# Tuning an antibody Fv against a DUF4404 family protein

Target, a DUF4404 family protein from a Betaproteobacteria bacterium: MSEPQNSASTGSERKVDLREVERLVTAIEDDLAKVRSGSADVQALRDEVDSLKQLLDSGATTHEPVHDRLRSLHGLLDTLVDDAIQGARYVAEIGRMLGM

Starting antibody Fv: VH: EVQLQQSGPELVKPGASVKMSCKASGYDFNDFPLHWVKQKPGQGLEWIGYIFAKYNLIKYNEKFKGKATLTSDKSSSTAYMELSSLASEDSAVYYCARKTWEGVLLYWGQGTLVTVSA VL: NIMMTQSPSSLAVSAGEKVTMSCKSSQSLLDDDGNQTYLAWYQQKPGQSPKLLIYWASTRESGVPDRFTGSGSGTDFTLTISSVQAEDLAVYYCHQYLSGTTFGGGTKLEIK

Modelled complex:
Amino acid sequence: MSEPQNSASTGSERKVDLREVERLVTAIEDDLAKVRSGSADVQALRDEVDSLKQLLDSGATTHEPVHDRLRSLHGLLDTLVDDAIQGARYVAEIGRMLGM
Amino acid sequence: EVQLQQSGPELVKPGASVKMSCKASGYDFNDFPLHWVKQKPGQGLEWIGYIFAKYNLIKYNEKFKGKATLTSDKSSSTAYMELSSLASEDSAVYYCARKTWEGVLLYWGQGTLVTVSA
Amino acid sequence: NIMMTQSPSSLAVSAGEKVTMSCKSSQSLLDDDGNQTYLAWYQQKPGQSPKLLIYWASTRESGVPDRFTGSGSGTDFTLTISSVQAEDLAVYYCHQYLSGTTFGGGTKLEIK
């Protein structure tokens, strides 16, 4: 008898609605298209949005990589100050998606 | 439990520099920016800036550019602030603080008292 | 940059009395979607770090007594303590977190 054990070590499979994540990515991309700044925080935000989009397009099969990107995105949006994108509006939404 | 442990009080002379620390525990240091806040005796709270170690992103309140320098050491989950060219107006308690997932500052260090005395 | 103004700067009341204090922002703290208002209240007792009381204008943080009530919207906000107790001696700060981080100047509450 044996019990294969590699997935149970995390103990949690928080299910994220991937269609909600896709809509979030689209909304943030639309806002970012209006941003003229090339500041480091805006560029980091663009890079994370691109990474999350690539992950979703690849047909990601597990939720943990999506959760990791959402945590990163949350941190960047929470610190952002820009006239074209109000980061605060996304912060609570991402927290809800992560079950926080 | 999220905890922010700050270094002890500093008594320094005008013109000197001081470097204080804030050691984070109870969460992944890379997941959250760490904020710094100044409070002069008997006065209000003034945001200094943040450091987001994961991205090496540092932002300052314009008022503190040239005065404060933020750094971090990811391997020890510790943030640092150095204050340069100290003067009497720099005498204050300095806090590190972290936001919740909702974006509000909930977790505060105990503060580092800096006293600038001739 | 969003400016925050608190009034009065100080007040003194007897235990058991009701207290209100005001916080005004230079811009609306309601998000563009009209969903949330990004205003928090902090209590700072002598010699202590700030303690979160209220966020999203009216939501009490866990463990905060019912006597603390946040209200208001847009640019005008009020913290109310319905029956002040001796341990409420503190300075109270409002804080906006819609865009950057700005604190009000504080209201000092003394108990007679």

The site is a largely helical surface of the target that takes in the loop around V81 to D83. In the starting design, CDR-H2 lies across target A40, D41, A44, E48, S72, G75, L76 and T79, while CDR-H1 reaches R71 and T79, and CDR-H3 meets R71, H74, D78 and M100. The light chain covers target Q86, A88 and R89.

Binder residues are labelled heavy or light, and are numbered sequentially along each chain, not by an antibody scheme. Each variant is made from the incumbent, the best design up to that point. All structures and binding effects described here are computed predictions; none comes from a laboratory measurement.

## 1. Light D32P

Introduced into CDR-L1, light D32P gives a lower predicted affinity, so the starting design remains the incumbent. The aspartate rests against target Q86 and hydrogen bonds to it through its own backbone. Proline stays in contact but loses that bond, and light L98 also parts from target Q86. Proline has no backbone NH and restricts loop geometry, either of which could account for the loss.

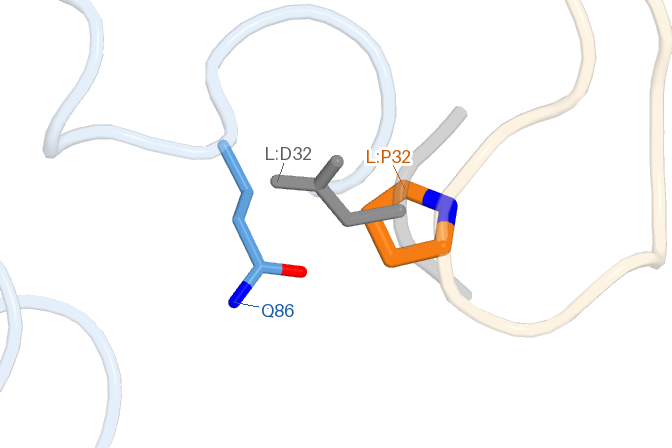
Light D32P beside target Q86, with the old side chain in gray, the new one in orange and target residues in blue. The close-ups each come from a single predicted structure, whose polar contacts are dashed; the description keeps to bonds found in a majority of the models.

## 2. Heavy F52Y and light S99R

For heavy F52Y with light S99R, the predicted binding outlook is positive, and the pair becomes the incumbent. In CDR-H2, tyrosine covers target G75 and L76 just as phenylalanine does. The change in CDR-L3 is more visible: serine only grazes target V81, whereas arginine lies along it, hydrogen bonds to the backbone of D82 and forms a salt bridge with D83. Heavy W101 also picks up target L98.

A long, positive side chain plausibly suits this acidic target loop, but neither mutation is tested alone, so the gain belongs to the pair.

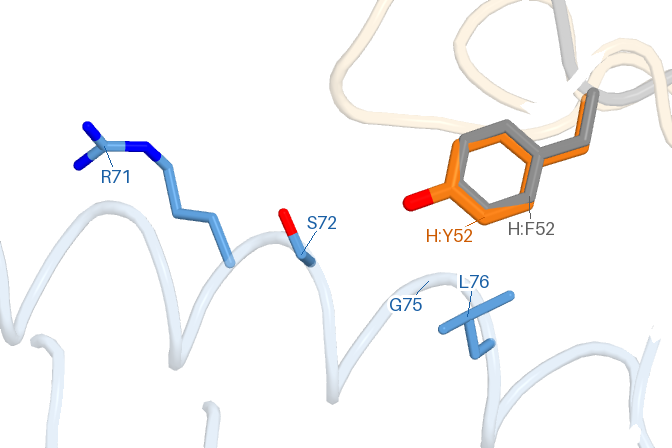
Heavy F52Y with target R71, S72, G75 and L76.

## 3. Heavy Y55L and light L98I

Here heavy Y55L and light L98I together keep predicted binding steady, and neither is carried forward. In CDR-H2, leucine still meets target E48 and L76, but gives up the tyrosine's contact with A44 and its hydrogen bond to E48. In CDR-L3, isoleucine takes over the contact with target Q86. New hydrogen bonds from heavy Y52 and K54 to the target backbone, at R71 and D68 respectively, may offset the losses.

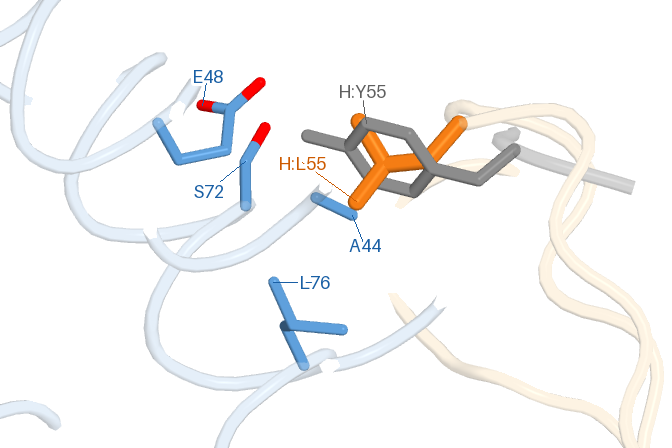
Heavy Y55L with target A44, E48, S72 and L76.

## 4. Heavy F32L

By the model's reckoning, the heavy F32L variant is a weaker binder than the incumbent, and it is dropped. This CDR-H1 phenylalanine only brushes target H74, and leucine has no lasting contact with the target. CDR-H3 gains contacts with target M1 and E3, while heavy W101 loses target L98. So little direct contact is at stake that the ring may matter mainly as a support for the neighbouring loops.

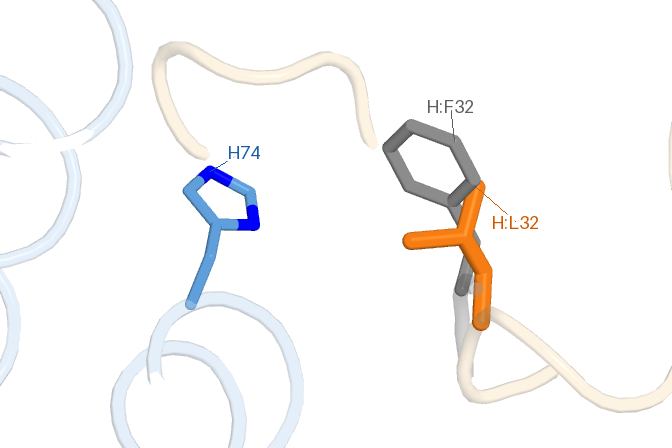
Heavy F32L near target H74.

## 5. Heavy Y55F

Heavy Y55F is predicted to make a better binder and becomes the incumbent. Removing the hydroxyl ends the hydrogen bond to target E48, and the contact with A44 goes too. The ring now sits against target E48, S72 and L76, and adjacent heavy K54 gains a salt bridge with target D68.

The E48 hydrogen bond therefore looks dispensable, as variant 3 also suggests. A hydroxyl must shed water to bond at an interface, so its net contribution can be small, and the ring may settle better without it.

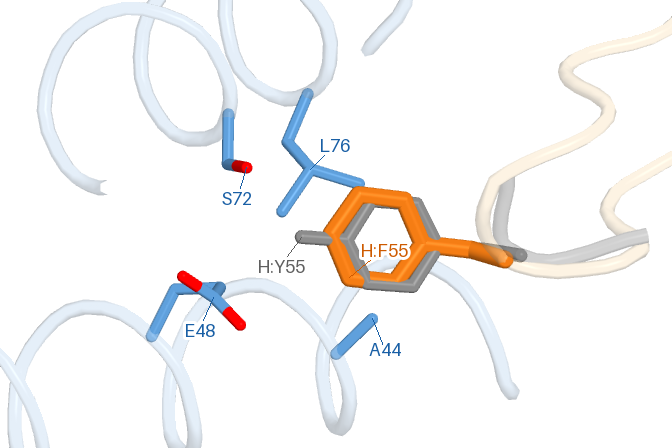
Heavy Y55F among target A44, E48, S72 and L76.

## 6. Light L98Y

With light L98Y, computed affinity goes down, and the incumbent stands. The CDR-L3 leucine leans on target Q86, while tyrosine meets A88 instead. Light D32 loses its backbone hydrogen bond to target Q86, and light R99 comes away from target V81. The larger ring seems to unsettle both light-chain loops, whereas the similarly sized isoleucine is tolerated within variant 3.

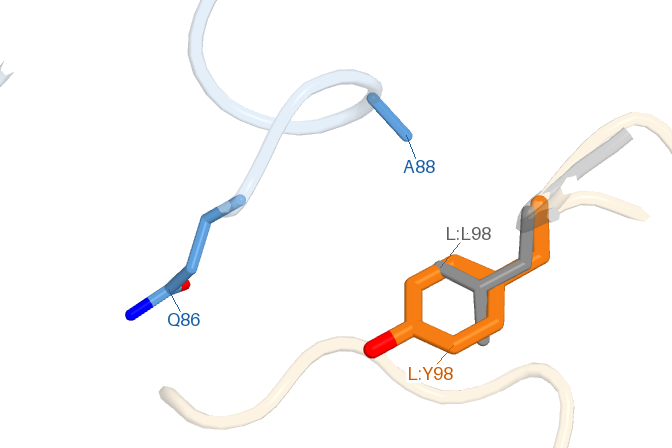
Light L98Y with target Q86 and A88.

## 7. Heavy F32Q and heavy P33Y

Introduced together into CDR-H1, heavy F32Q and P33Y give a severely compromised predicted affinity, and both are discarded. Heavy position 32 trades a faint contact with target H74 for an equally faint one with M100. At heavy 33, proline rests on target T79, whereas tyrosine lies against G75 and hydrogen bonds to the backbone of R71 and G75.

The whole pose shifts: heavy Y50 loses its hydrogen bond to target T79, and heavy Y52 loses its bond to the backbone of target S72 and its contact with G75. Lost support at heavy 32, excess bulk at heavy 33, or both could be responsible.

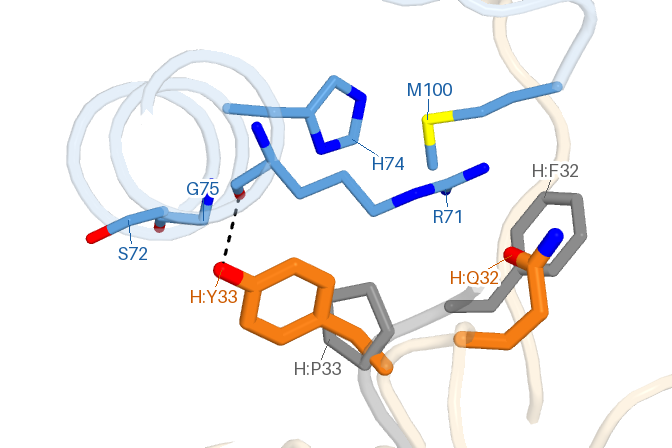
Heavy P33Y and F32Q with target R71, S72, H74, G75 and M100, the old binder laid onto the new pose.

## 8. Heavy E102R

The modelled binding outlook for heavy E102R is negative, so the glutamate stays. This CDR-H3 residue has only glancing contact with target V91 and M100, and arginine retains just the one with V91. The contacts do not explain the result, though reversing the charge could be unfavorable near a target helix that carries R89 and R96.

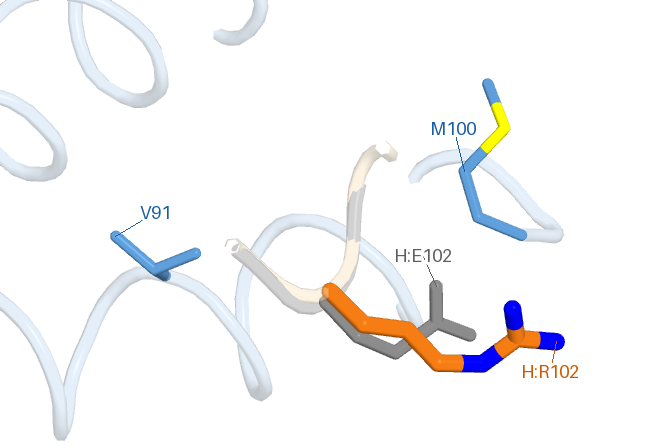
Heavy E102R near target V91 and M100.

## 9. Heavy Y52R

Here heavy Y52R sharply lowers predicted binding and is rejected. In the incumbent, the tyrosine covers target G75 and L76 and hydrogen bonds to the backbone of S72. With arginine, the complex cannot be placed reliably, so no new contacts can be described. Glycine leaves a shallow patch on a helix, which probably suits an aromatic ring better than a flexible, charged side chain.

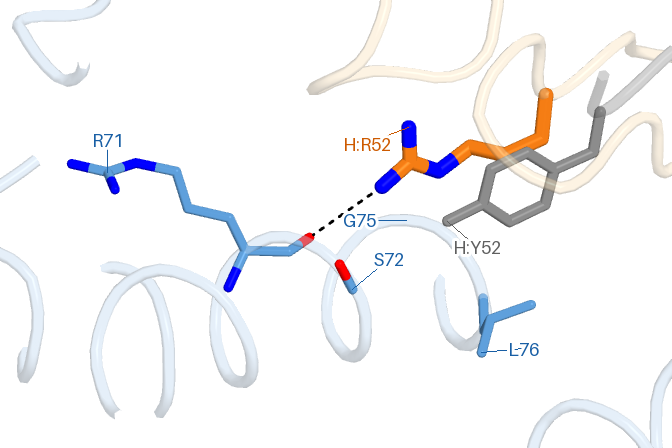
Heavy Y52R with target R71, S72, G75 and L76.

## 10. Light D33W

By the model's reckoning, the light D33W variant binds about as well as the incumbent, which is retained. The CDR-L1 aspartate forms a salt bridge with target R89, while tryptophan lies against R89 and Y90. The broad ring's surface contact appears to make up for the lost charge pair without adding anything more.

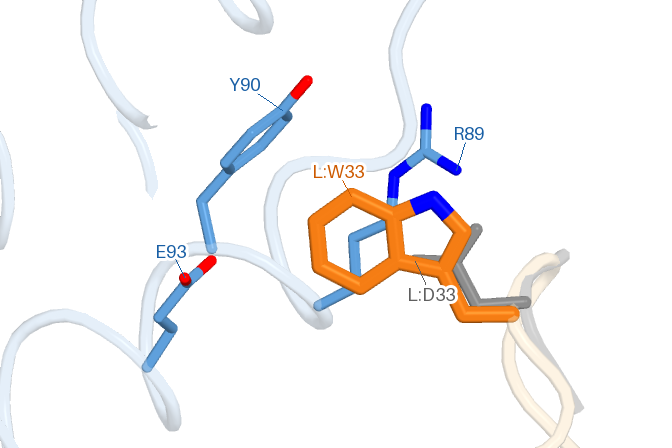
Light D33W with target R89, Y90 and E93.

## 11. Light D31E

Light D31E is expected to make a much worse binder and is not kept. The aspartate sits at the fringe of target Q86 and R89, and the longer glutamate makes fuller contact with R89. Its CDR-L1 neighbours pay for this: light D32 loses both its hydrogen bond and its contact with target Q86, and light D33 loses its salt bridge with target R89.

New CDR-H3 contacts with target M1 and E3 do not compensate. Since the charge is unchanged, the extra methylene probably disturbs how the loop sits.

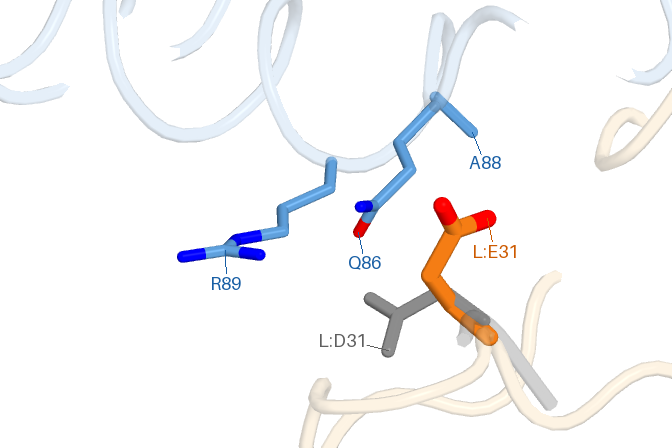
Light D31E with target Q86, A88 and R89.

## 12. Light G100L

With light G100L, computed affinity is essentially flat, and the incumbent is unchanged. The CDR-L3 glycine hardly reaches target V81. Leucine makes proper contact with it, as heavy K59 now does, but light R99 loses its own. Heavy Y50 also moves its hydrogen bond to the backbone of target T79. The valine seems to exchange partners with no net benefit.

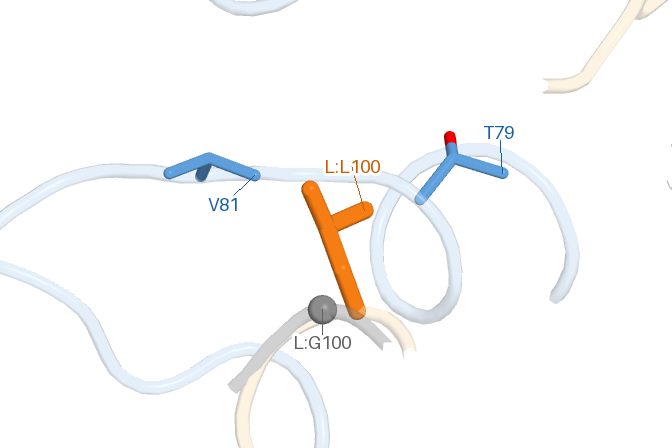
Light G100L with target T79 and V81.

## 13. Heavy G103K

Introduced into CDR-H3, heavy G103K gives a far lower predicted affinity, and the glycine is kept. Glycine only skims target D78 and V91, while lysine presses against D78, A88 and V91 and forms a salt bridge with D78.

Despite this, and new contacts with target A44 and M1, established packing is lost: heavy K99 with target D78, heavy W101 with target L98, and light R99 with target V81. The lysine likely crowds a tight space and competes with heavy K99 for an acid that already has a partner.

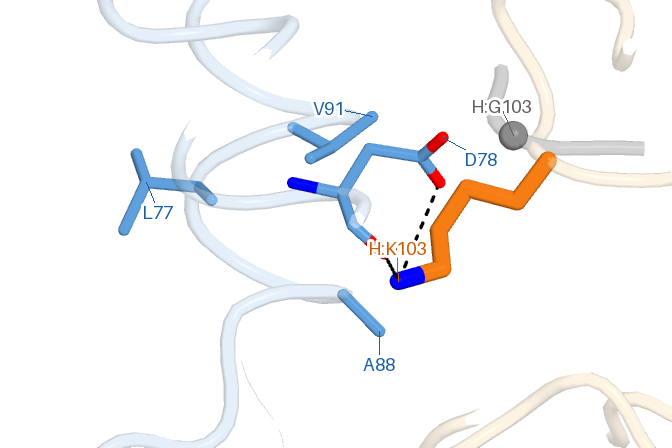
Heavy G103K among target L77, D78, A88 and V91.

## 14. Heavy Y50D

The predicted outlook for heavy Y50D is neutral, and the mutation is not adopted. Aspartate keeps this CDR-H2 position against target T79 but lacks the tyrosine's hydrogen bond. Heavy K59 now bonds to the backbone of target T79 and rests against D41, which may compensate. Farther off, light D33 gains packing with target R89, and light Y38 loses its bond to the backbone of target A88.

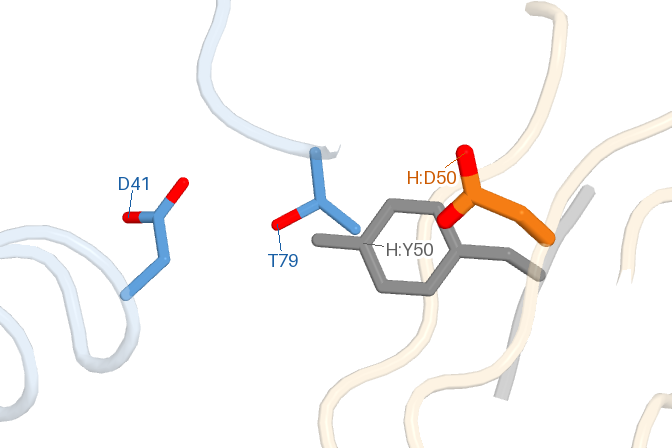
Heavy Y50D with target D41 and T79.

## 15. Light D33E and light Y38F

Here light D33E and Y38F, both in CDR-L1, leave modelled binding about level, so the incumbent stands. Glutamate preserves the salt bridge with target R89 and also lies along its side chain, and light D32 forms a salt bridge with the same arginine. Phenylalanine stays against target A88 but cannot hydrogen bond to its backbone. The two mutations may each be harmless, or their effects may cancel.

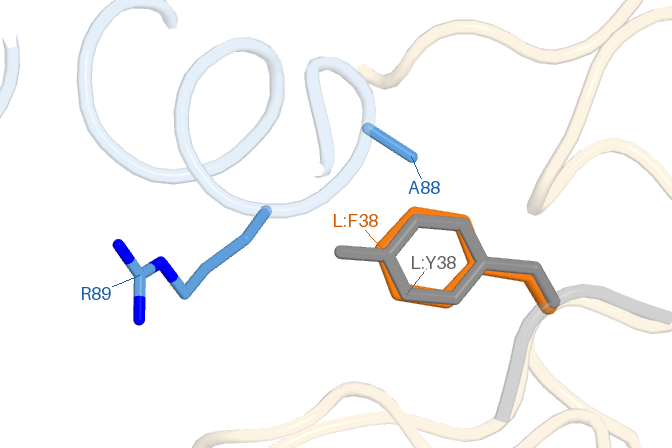
Light Y38F with target A88 and R89.

## 16. Light D33N

In the model, the light D33N variant is about as good a binder as the incumbent and does not replace it. Asparagine turns the salt bridge with target R89 into a hydrogen bond. Taken with the tryptophan variant, this suggests that light 33 needs no negative charge, perhaps because acidic light D31 and D32 are close by.

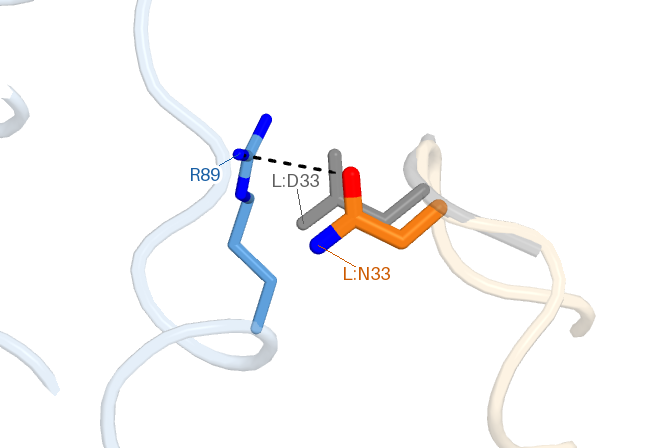
Light D33N beside target R89.

## 17. Heavy P33L

Heavy P33L is predicted to make a stronger binder and becomes the incumbent. Where proline meets only target T79, leucine spans G75, D78 and T79. Heavy Y52 gains contact with target T79, heavy E102 reaches target R96, and heavy Y50 redirects its hydrogen bond to the backbone of target T79. The salt bridge from heavy K54 to target D68 is lost, as is the bond from light Y38 to the backbone of target A88.

A medium aliphatic side chain appears to fill the space along this helix. Tyrosine may be too large, although the accompanying mutation in variant 7 leaves that uncertain.

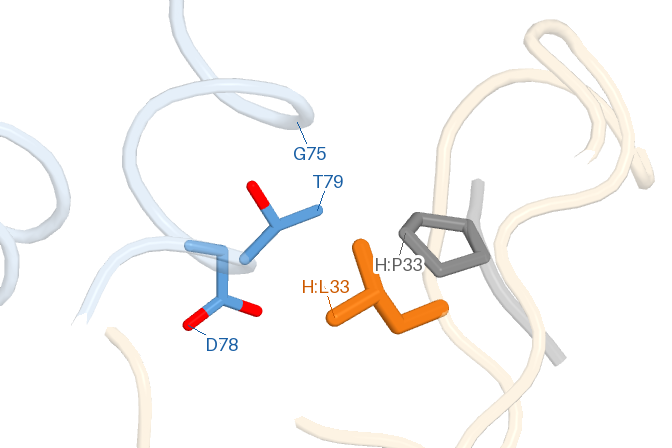
Heavy P33L with target G75, D78 and T79.

## The final design and what the target favors

The best design is variant 17, which carries heavy P33L, F52Y and Y55F together with light S99R. It is predicted to bind far better than the starting design, and its interface is modelled with confidence.

Final sequence: VH: EVQLQQSGPELVKPGASVKMSCKASGYDFNDFLLHWVKQKPGQGLEWIGYIYAKFNLIKYNEKFKGKATLTSDKSSSTAYMELSSLASEDSAVYYCARKTWEGVLLYWGQGTLVTVSA VL: NIMMTQSPSSLAVSAGEKVTMSCKSSQSLLDDDGNQTYLAWYQQKPGQSPKLLIYWASTRESGVPDRFTGSGSGTDFTLTISSVQAEDLAVYYCHQYLRGTTFGGGTKLEIK

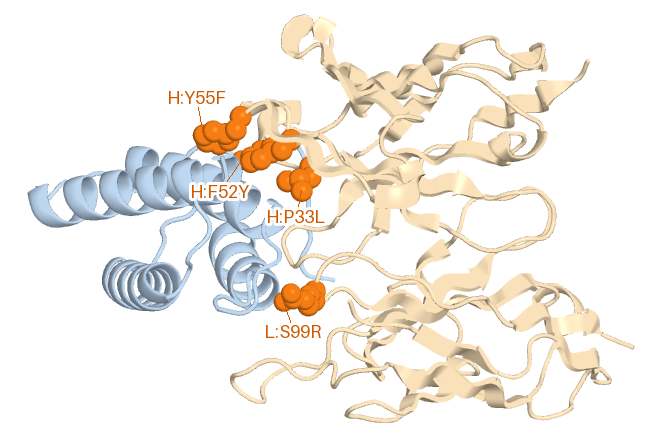
The whole final complex, with the target in pale blue, the binder in pale orange and side chains that differ from the start as orange spheres.

The predictions favor hydrophobic cover for the target helix from S72 to T79: leucine at heavy 33, an aromatic ring at heavy 52 and phenylalanine at heavy 55. Heavy W101, never varied, adds a broad contact with target E3, P4, R71, H74, G95 and L98.

Around this core, the final model pairs opposite charges. Heavy D31, R98, K99 and E102 meet target R71, E3, D78 and R96 respectively, and light R99 reaches along the target loop to D83. Near target Q86, the predictions favor keeping the short aspartate at light 31, the backbone hydrogen bond from light 32 and a leucine-sized side chain at light 98. Light 33, light 100 and heavy 50 tolerate the substitutions tried, without gaining from them.

The predictions disfavor arginine at heavy 52 or 102, proline at light 32, tyrosine at light 98 and loss of the ring at heavy 32. They also argue against enlarging light D31 or heavy G103, where a longer side chain gains contacts of its own while established ones around it give way.